Designing a minibinder against SrrA

The binder covers a mostly helical patch on the transcriptional regulatory protein SrrA from an uncultured Oscillibacter species. Along this patch, an exposed valine lies among arginine, histidine, threonine and glutamine side chains, with the start of another helix and some loop residues nearby.

Target sequence: MMELVSRVRALLRRAGQGAQRRTLSCGAVTLDHDRHEVRVSDQPVSLTLKEYDLLHFLVRNPGMVFTREKLLSDVWGYDYEGGTRTVDVHVQTLRQKLGESAKIIQTVRGVGYRAGEGRT

Starting sequence of the 94-residue binder: QHHESKLSEEEMDALMELFSEFLKENGNPDEISIEELLEYIKENGSKKIAEFVEENEEEIKKRYEKLKEKGKEKGDEMPTAMYTIMAIMELAAQ

In silico complex, binder last:
């Protein structure tokens, strides 16, 4: 029941956003989804595909906390065979690449990760 | 307990901290080799972590190559540092 509701919500989000809005911002970080590009304070930052997908997923759901299991499932897929530490590795490399804007990716101890607008 | 994980949860957390420190010191993960990260972990990790890497170096490299091949097939390539730490963690969790 809850999984079906989540899938329906995902489909509705894709239909609405795919047609109209492709740019997201969080603090000094801007994502241009059509170009698959990220900028920090207007400077381009090169991300791997899954670094981008993880960042995009968090930023399009601002303030929502996701467990490592949920992030693995939604960003890497239900059939991904790696462990949840995959999420931690990508958060670390992503934070390194975001520099001072790493603060937009917040760890919620005992729960997981979220994106929040930094105080910049 | 040999039937759970080859490294404890505390040792896995320590691996993540080592990786974080390595990235801070080296900046660009695209420019490192497998050997550089493995040497860093062996020199800076606990004795258990260093022994795990030493004893499993060939299997770590084999896992690295499999991850790299899968990444190429899916168009989802990652830097050597990421494949290496993921290979270590996957092997340590078996």
């Amino acid at each position: 029941m809850m999984e079906l509701v989540s899938r329906v919500r995902a489909l509705l989000r894709r239909a609405g956003q795919g047609a109209q809005r492709r740019t997201l911002s969080c603090g000094a970080v801007t994502l241009d989804h059509d170009r698959h590009e990220v900028r920090v304070s207007d400077q381009p930052v090169s991300l791997t595909l899954k670094e981008y997908d993880l960042l995009h997923f968090l930023v399009r759901n601002p303030g929502m906390v996701f467990t490592r299991e949920k992030l693995l499932s939604d960003v890497w897929g239900y059939d991904y065979e790696g462990g949840t530490r995959t999420v931690d590795v990508h958060v670390q490399t992503l934070r390194q690449k975001l520099g001072e804007s790493a603060k937009i990716i917040q760890t919620v101890r005992g729960v997981g990760y979220r994106a929040g607008e930094g105080r910049t | 307990q040999h039937h759970e994980s080859k490294l404890s949860e505390e040792e896995m957390d320590a691996l993540m901290e080592l990786f974080s420190e390595f990235l801070k010191e080296n900046g660009n993960p695209d420019e490192i080799s497998i050997e550089e990260l493995l040497e860093y972990i062996k020199e800076n990790g606990s004795k258990k972590i260093a022994e795990f890497v030493e004893e499993n170096e060939e299997e770590i490299k084999k896992r690295y190559e499999k991850l790299k091949e899968k990444g190429k097939e899916k168009g989802d390539e990652m830097p050597t540092a990421m494949y290496t730490i993921m290979a270590i963690m996957e092997l340590a969790a078996q």

Everything said here about structures and binding comes from computed predictions, not from measurements. Each variant is made from the working design, meaning the best one so far, and is compared with it.

1. Binder M82, on helix 4, rests against target V89, H90 and T93. What does the mutation M82I do? Computed binding goes down sharply, and the starting design stays. The variant cannot be placed reliably on the target, so its contacts are unknown. In these surroundings, the shorter, branched isoleucine may fail to supply a contact that methionine can reach.

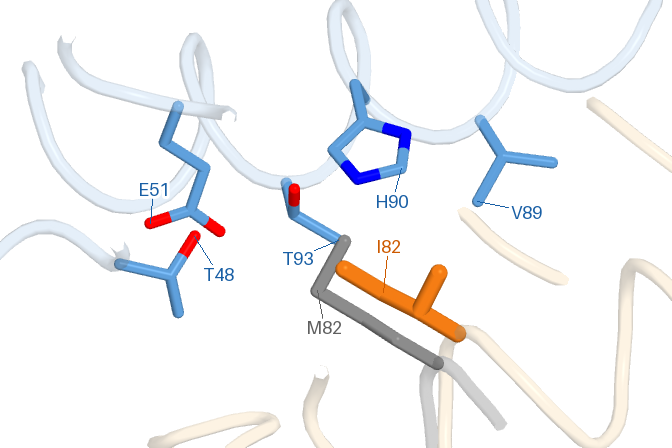
M82I is shown near target V89, H90 and T93, with the old side chain in gray, the new one in orange and target residues in blue. These views use one predicted model apiece and draw its polar contacts as dashes; the discussion ignores those that don't recur across predictions.

2. On helix 1, the ring of binder F19 lies against target V89 and T93. How does F19S fare? Computed binding goes down, and the mutation is dropped. No dependable bound arrangement emerges, but serine is probably too small to cover the surface that the ring does.

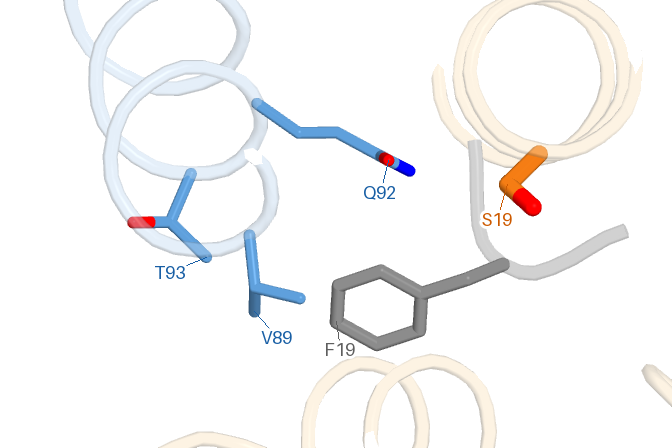
F19S is shown with target V89, Q92 and T93.

3. What if M82V puts a small, branched side chain where the binder's methionine meets target V89, H90 and T93? The result is a large drop in computed binding, so methionine stays. The variant's position on the target is uncertain. A plausible reading is that the interface, as it stands, depends on methionine's reach.

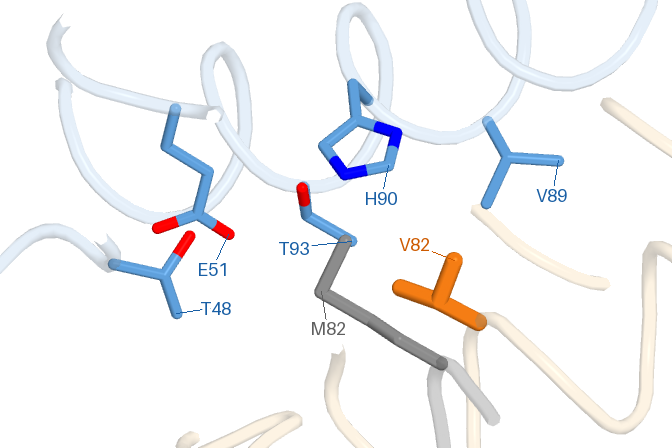
M82V is shown with target V89, H90 and T93.

4. F19Y adds a hydroxyl to the binder ring that touches target V89 and T93. Does it matter? Computed binding goes up, and this variant becomes the working design. Y19 lies against target V89 and Q92 and hydrogen-bonds to T93, although binder S20 loses its hydrogen bond to Q92. Tyrosine likely suits this mixed surface by offering a ring to the valine and a polar tip to the threonine.

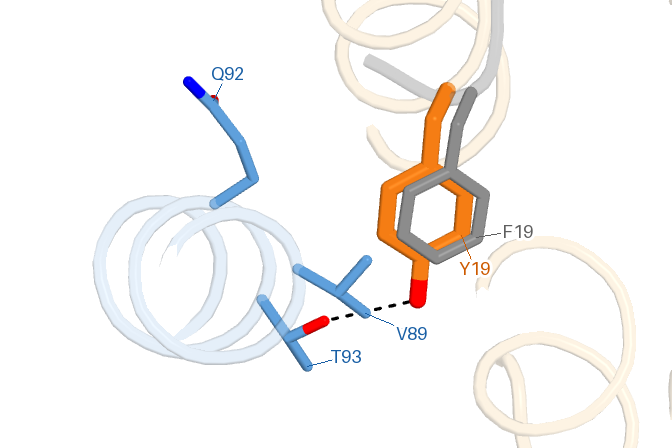
F19Y is shown with target V89, Q92 and T93.

5. Binder D13, on helix 1, forms a salt bridge with target R85. What follows when D13W replaces the acid with a large aromatic group? Computed binding falls steeply, and D13 is retained. The prediction settles on no trustworthy complex. Losing the charge that pairs with the arginine is a likely cause, and the added bulk may contribute.

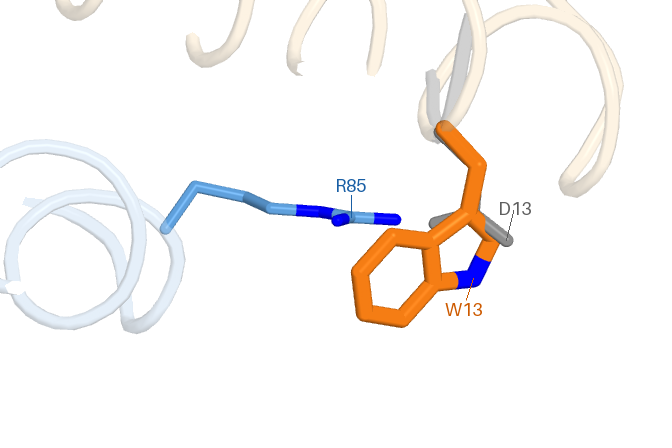
D13W is shown near target R85, with the variant laid onto the earlier design's pose.

6. Next door, binder M12 leans on the same target arginine. How does M12F compare? Computed binding goes down a long way, so the mutation is left behind. F12 still touches target R85, but the salt bridge from binder D13 disappears. The rigid ring may disturb that pairing, which shows why a mutation's neighbors are worth checking.

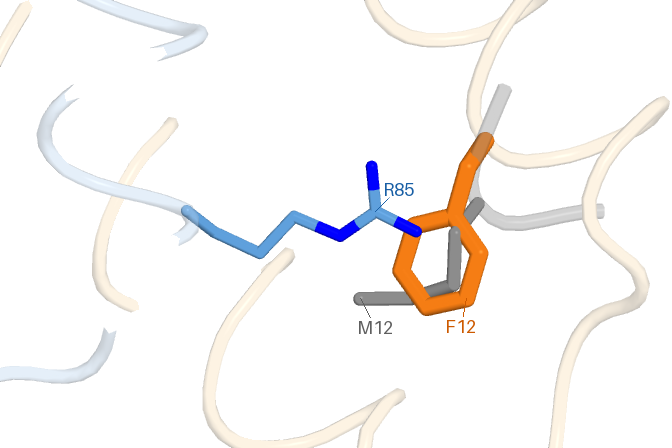
M12F is shown with target R85.

7. From helix 3, binder K70 makes a salt bridge to target E81. What is the effect of K70Y? Computed binding goes down, and lysine stays. The tyrosine settles against target Y80, while binder D76 gains a hydrogen bond to the backbone of target K50. These contacts apparently do not make up for removing a flexible, positive side chain.

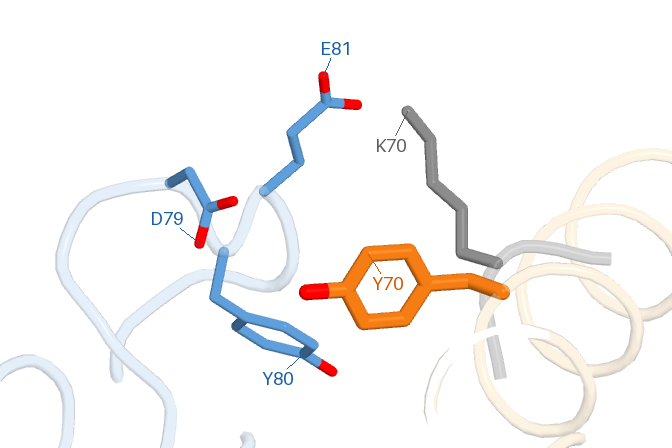
K70Y is shown with target D79, Y80 and E81.

8. Binder D76 sits in a loop, in contact with target K50. What happens with the longer, neutral side chain of D76Q? Computed binding drops heavily, and the variant is set aside. Q76 also touches K50, so the contacts alone do not explain the result. Lost attraction between the acid and the lysine is one possibility.

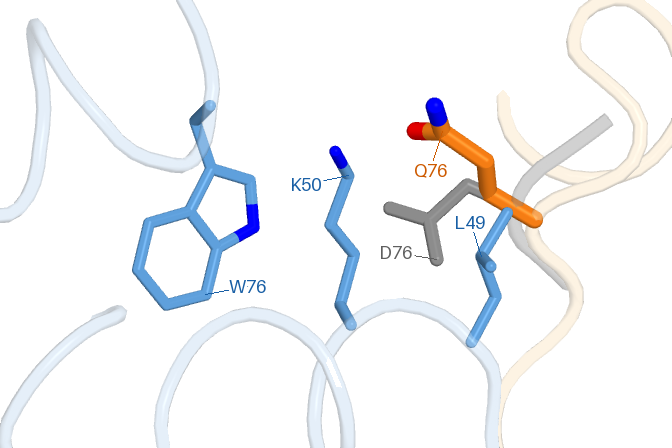
D76Q is shown with target L49, K50 and W76.

9. Binder E90, on helix 4, only grazes target G82, G83 and T86. Does shortening it through E90D make a difference? Computed binding holds about level, and the working design keeps E90. The aspartate still brushes the target glycines, and binder D76 gains a hydrogen bond to the backbone of target K50. The length of this peripheral acid seems unimportant.

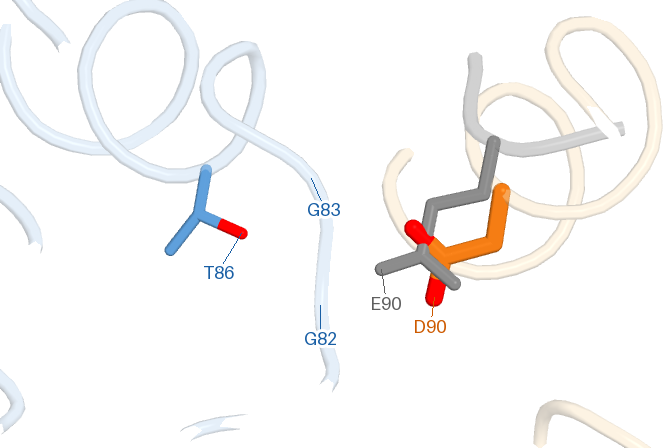
E90D is shown with target G82, G83 and T86.

10. In the binder loop, M78 makes only slight contact with target H90. What comes of introducing a charge with M78E? Computed binding goes up, and the mutation joins F19Y in the working design. E78 lies against target H90 and hydrogen-bonds to both H90 and T48. These polar contacts appear to outweigh the cost of approaching target E51, which is also negative.

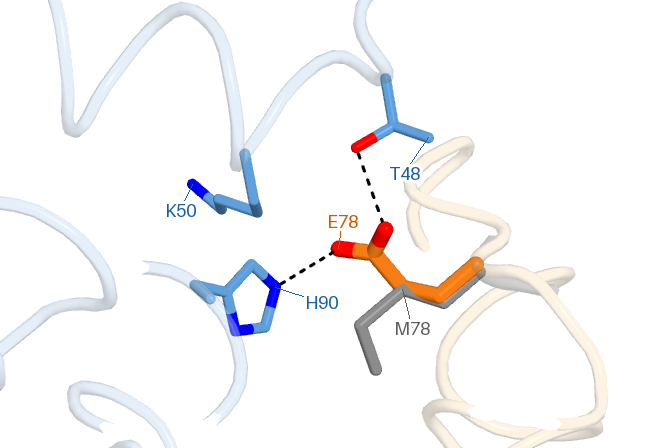
M78E is shown with target T48, K50 and H90.

11. Binder K24, on helix 1, just reaches target Q96. Where does K24S lead? Computed binding is essentially unchanged, and the mutation is not kept. Serine has similarly faint contact with Q96. The salt bridge from binder K70 to target E81 is lost as well, suggesting that this design can do without it.

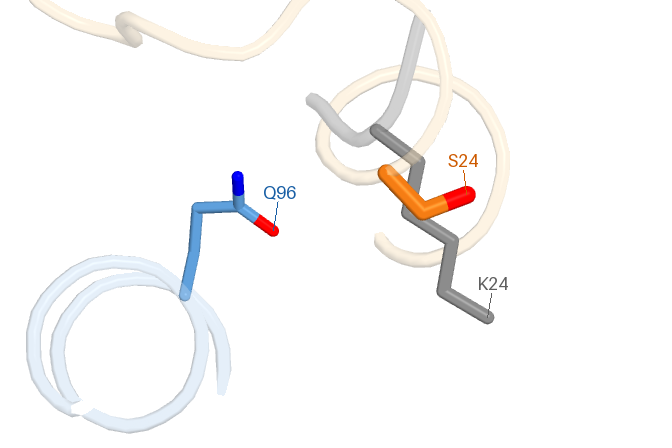
K24S is shown with target Q96.

12. Binder E77, in the loop, lightly touches target T48. How does the neutral replacement E77N perform? Down goes computed binding, so E77 remains. Asparagine touches T48 just as lightly, leaving no clear explanation in the contacts. The loop's negative charge may help at a distance, perhaps through target K50.

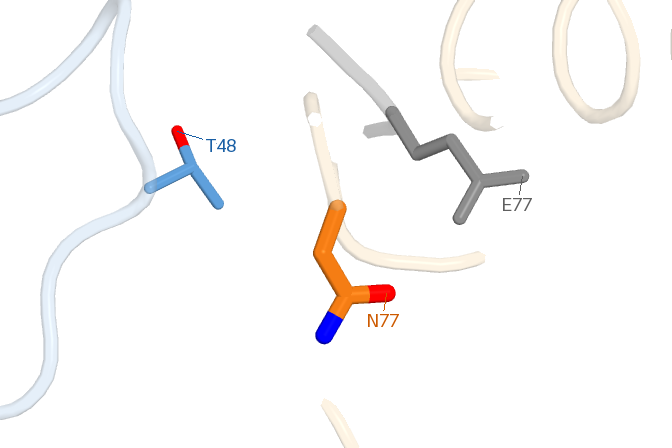
E77N is shown with target T48.

13. On helix 4, binder M89 lies against target R85. What does M89L bring? Computed binding goes up, and the working design takes on the leucine. L89 meets the same arginine, so no new partner accounts for the gain. Being less flexible than methionine, leucine may give up less freedom when it settles against the arginine's carbon chain.

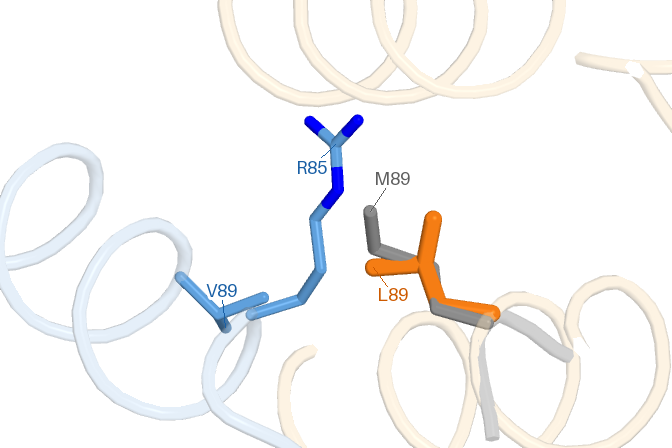
M89L is shown with target R85 and V89.

14. Binder D30 is a loop residue with no lasting contact to the target. Does D30A change anything? Computed binding stays about where it is, and D30 is retained. Alanine finds no steady partner either, so this side chain probably contributes little to the interface.

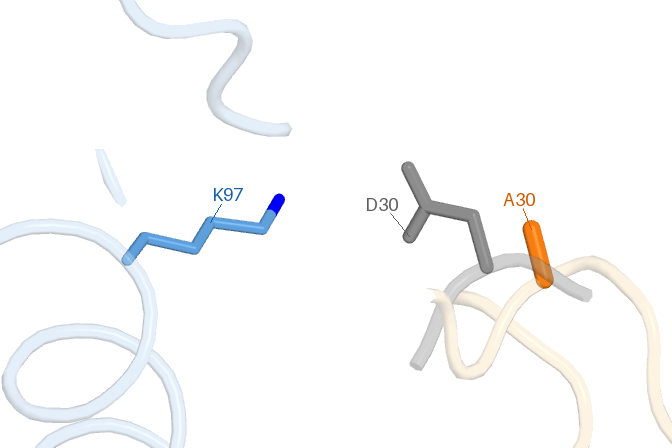
D30A is shown with target K97.

15. K24E reverses the charge of the binder lysine that skims target Q96. What is the result? There is little movement in computed binding, and lysine stays. Glutamate also makes only glancing contact with Q96. With positive, neutral and negative residues faring alike, the position appears indifferent to charge.

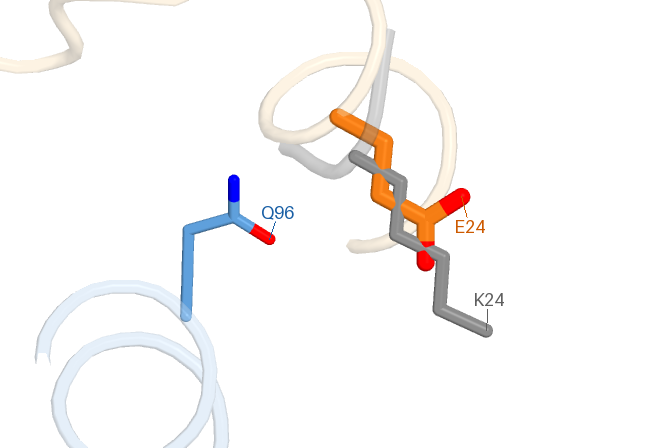
K24E is shown with target Q96.

16. What if D13Y puts a tyrosine in place of the binder acid that pairs with target R85? Computed binding goes down by a wide margin, and the variant is discarded. Its placement is too uncertain to read contacts from. As with tryptophan, the likely trouble is an uncharged, bulky ring where a small carboxylate meets the arginine.

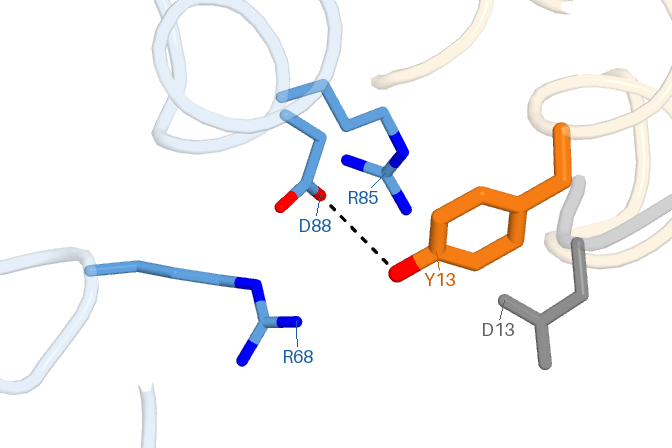
D13Y is shown with target R68, R85 and D88.

17. In the working design, binder M82 now touches target E51, V89, H90 and T93. How does M82V fare here? Computed binding goes up, and valine is carried forward. V82 contacts only target V89 and T93. Elsewhere, binder M12 gains contact with target R85, binder D76 shifts its packing from target K50 to L49, and binder M16 loses contact with target Q92. The same mutation is strongly unfavorable in the starting design, which lacks F19Y, M78E and M89L. Perhaps binder E78, by holding target H90, makes methionine's reach unnecessary, though no variant isolates that link.

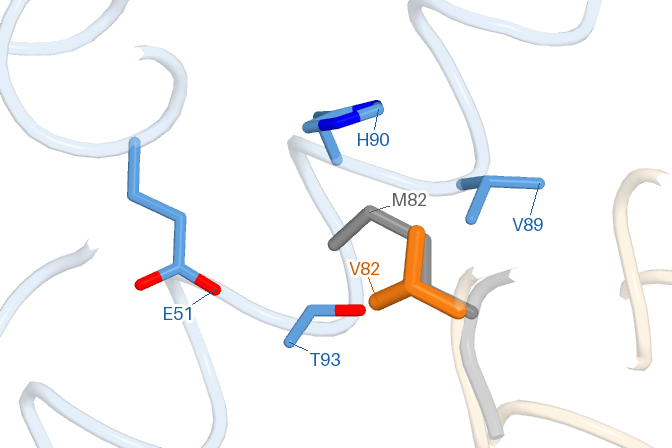
M82V is shown with target E51, V89, H90 and T93.

18. Binder E90 now brushes target Y80 and G82. What does E90D do in this setting? Computed binding is again about the same, and glutamate stays. The aspartate makes only faint contact with target G83, consistent with an edge position that accepts either acid.

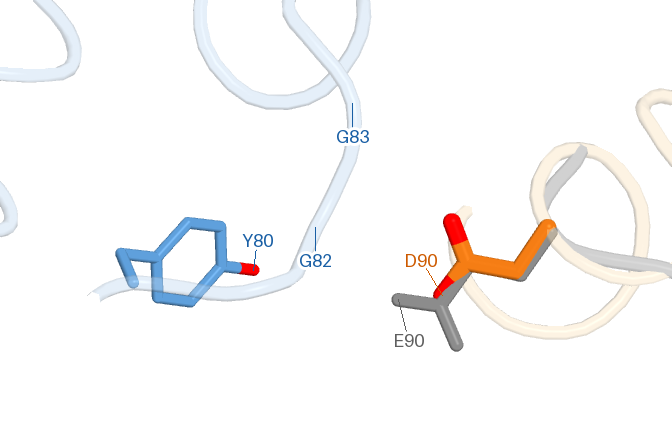
E90D is shown with target Y80, G82 and G83.

19. Binder I85, on helix 4, sits against target V89. How does the more flexible I85M compare? Computed binding hardly shifts, so isoleucine is kept. Methionine still meets V89, while binder M16 gains contact with target Q92 and binder V82 with target H90. Either nonpolar residue seems adequate, and added contacts need not mean a better prediction.

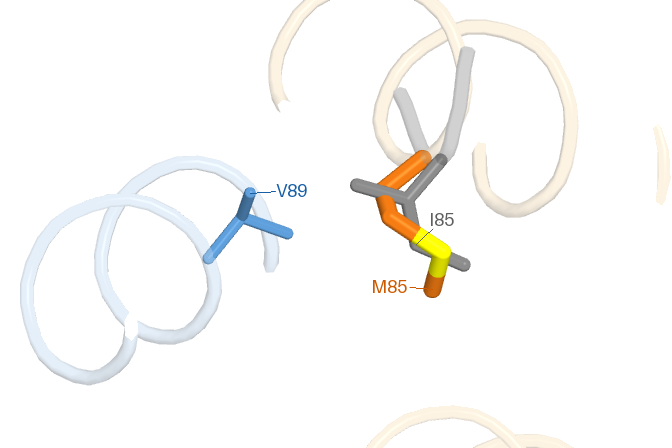
I85M is shown with target V89.

The best design overall is variant 17, which carries F19Y, M78E, M82V and M89L. Its computed binding is far above that of the starting design, and its interface is predicted with confidence.

Final sequence: QHHESKLSEEEMDALMELYSEFLKENGNPDEISIEELLEYIKENGSKKIAEFVEENEEEIKKRYEKLKEKGKEKGDEEPTAVYTIMAILELAAQ

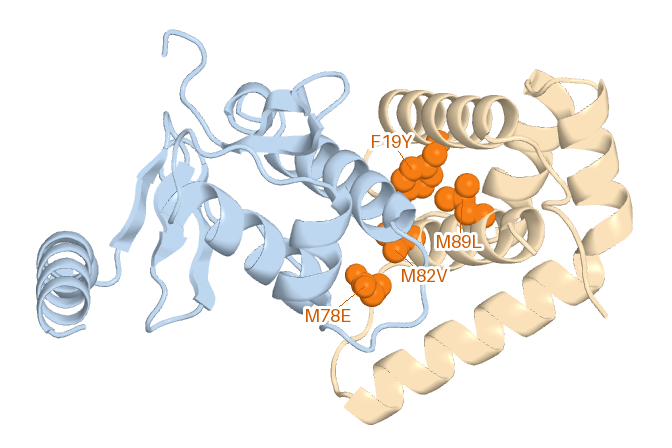
The final complex is shown with the target in pale blue, the binder in pale orange and the side chains that differ from the start as orange spheres.

The predictions favor a binder that covers target V89 with nonpolar groups, supplied here by M16, Y19, V82, I85 and M86, and offers matching partners to the polar residues around it. At binder position 19 they prefer tyrosine, whose hydroxyl can bond to target T93. Target R85 is met by salt bridges from binder E9 and D13 and flanked by M12 and L89, with leucine preferred to methionine at 89.

In the binder loop, the predictions favor acids at 76, 77 and 78, near target T48, K50 and H90. Position 82 depends on its surroundings: methionine is preferred in the starting design, and valine once the other retained mutations are present. Binder positions 24, 30 and 90 tolerate the replacements tried. The changes to avoid, by these predictions, are aromatic rings at binder positions 12 and 13, serine at 19, tyrosine at 70, and neutral amides in place of the acids at 76 and 77.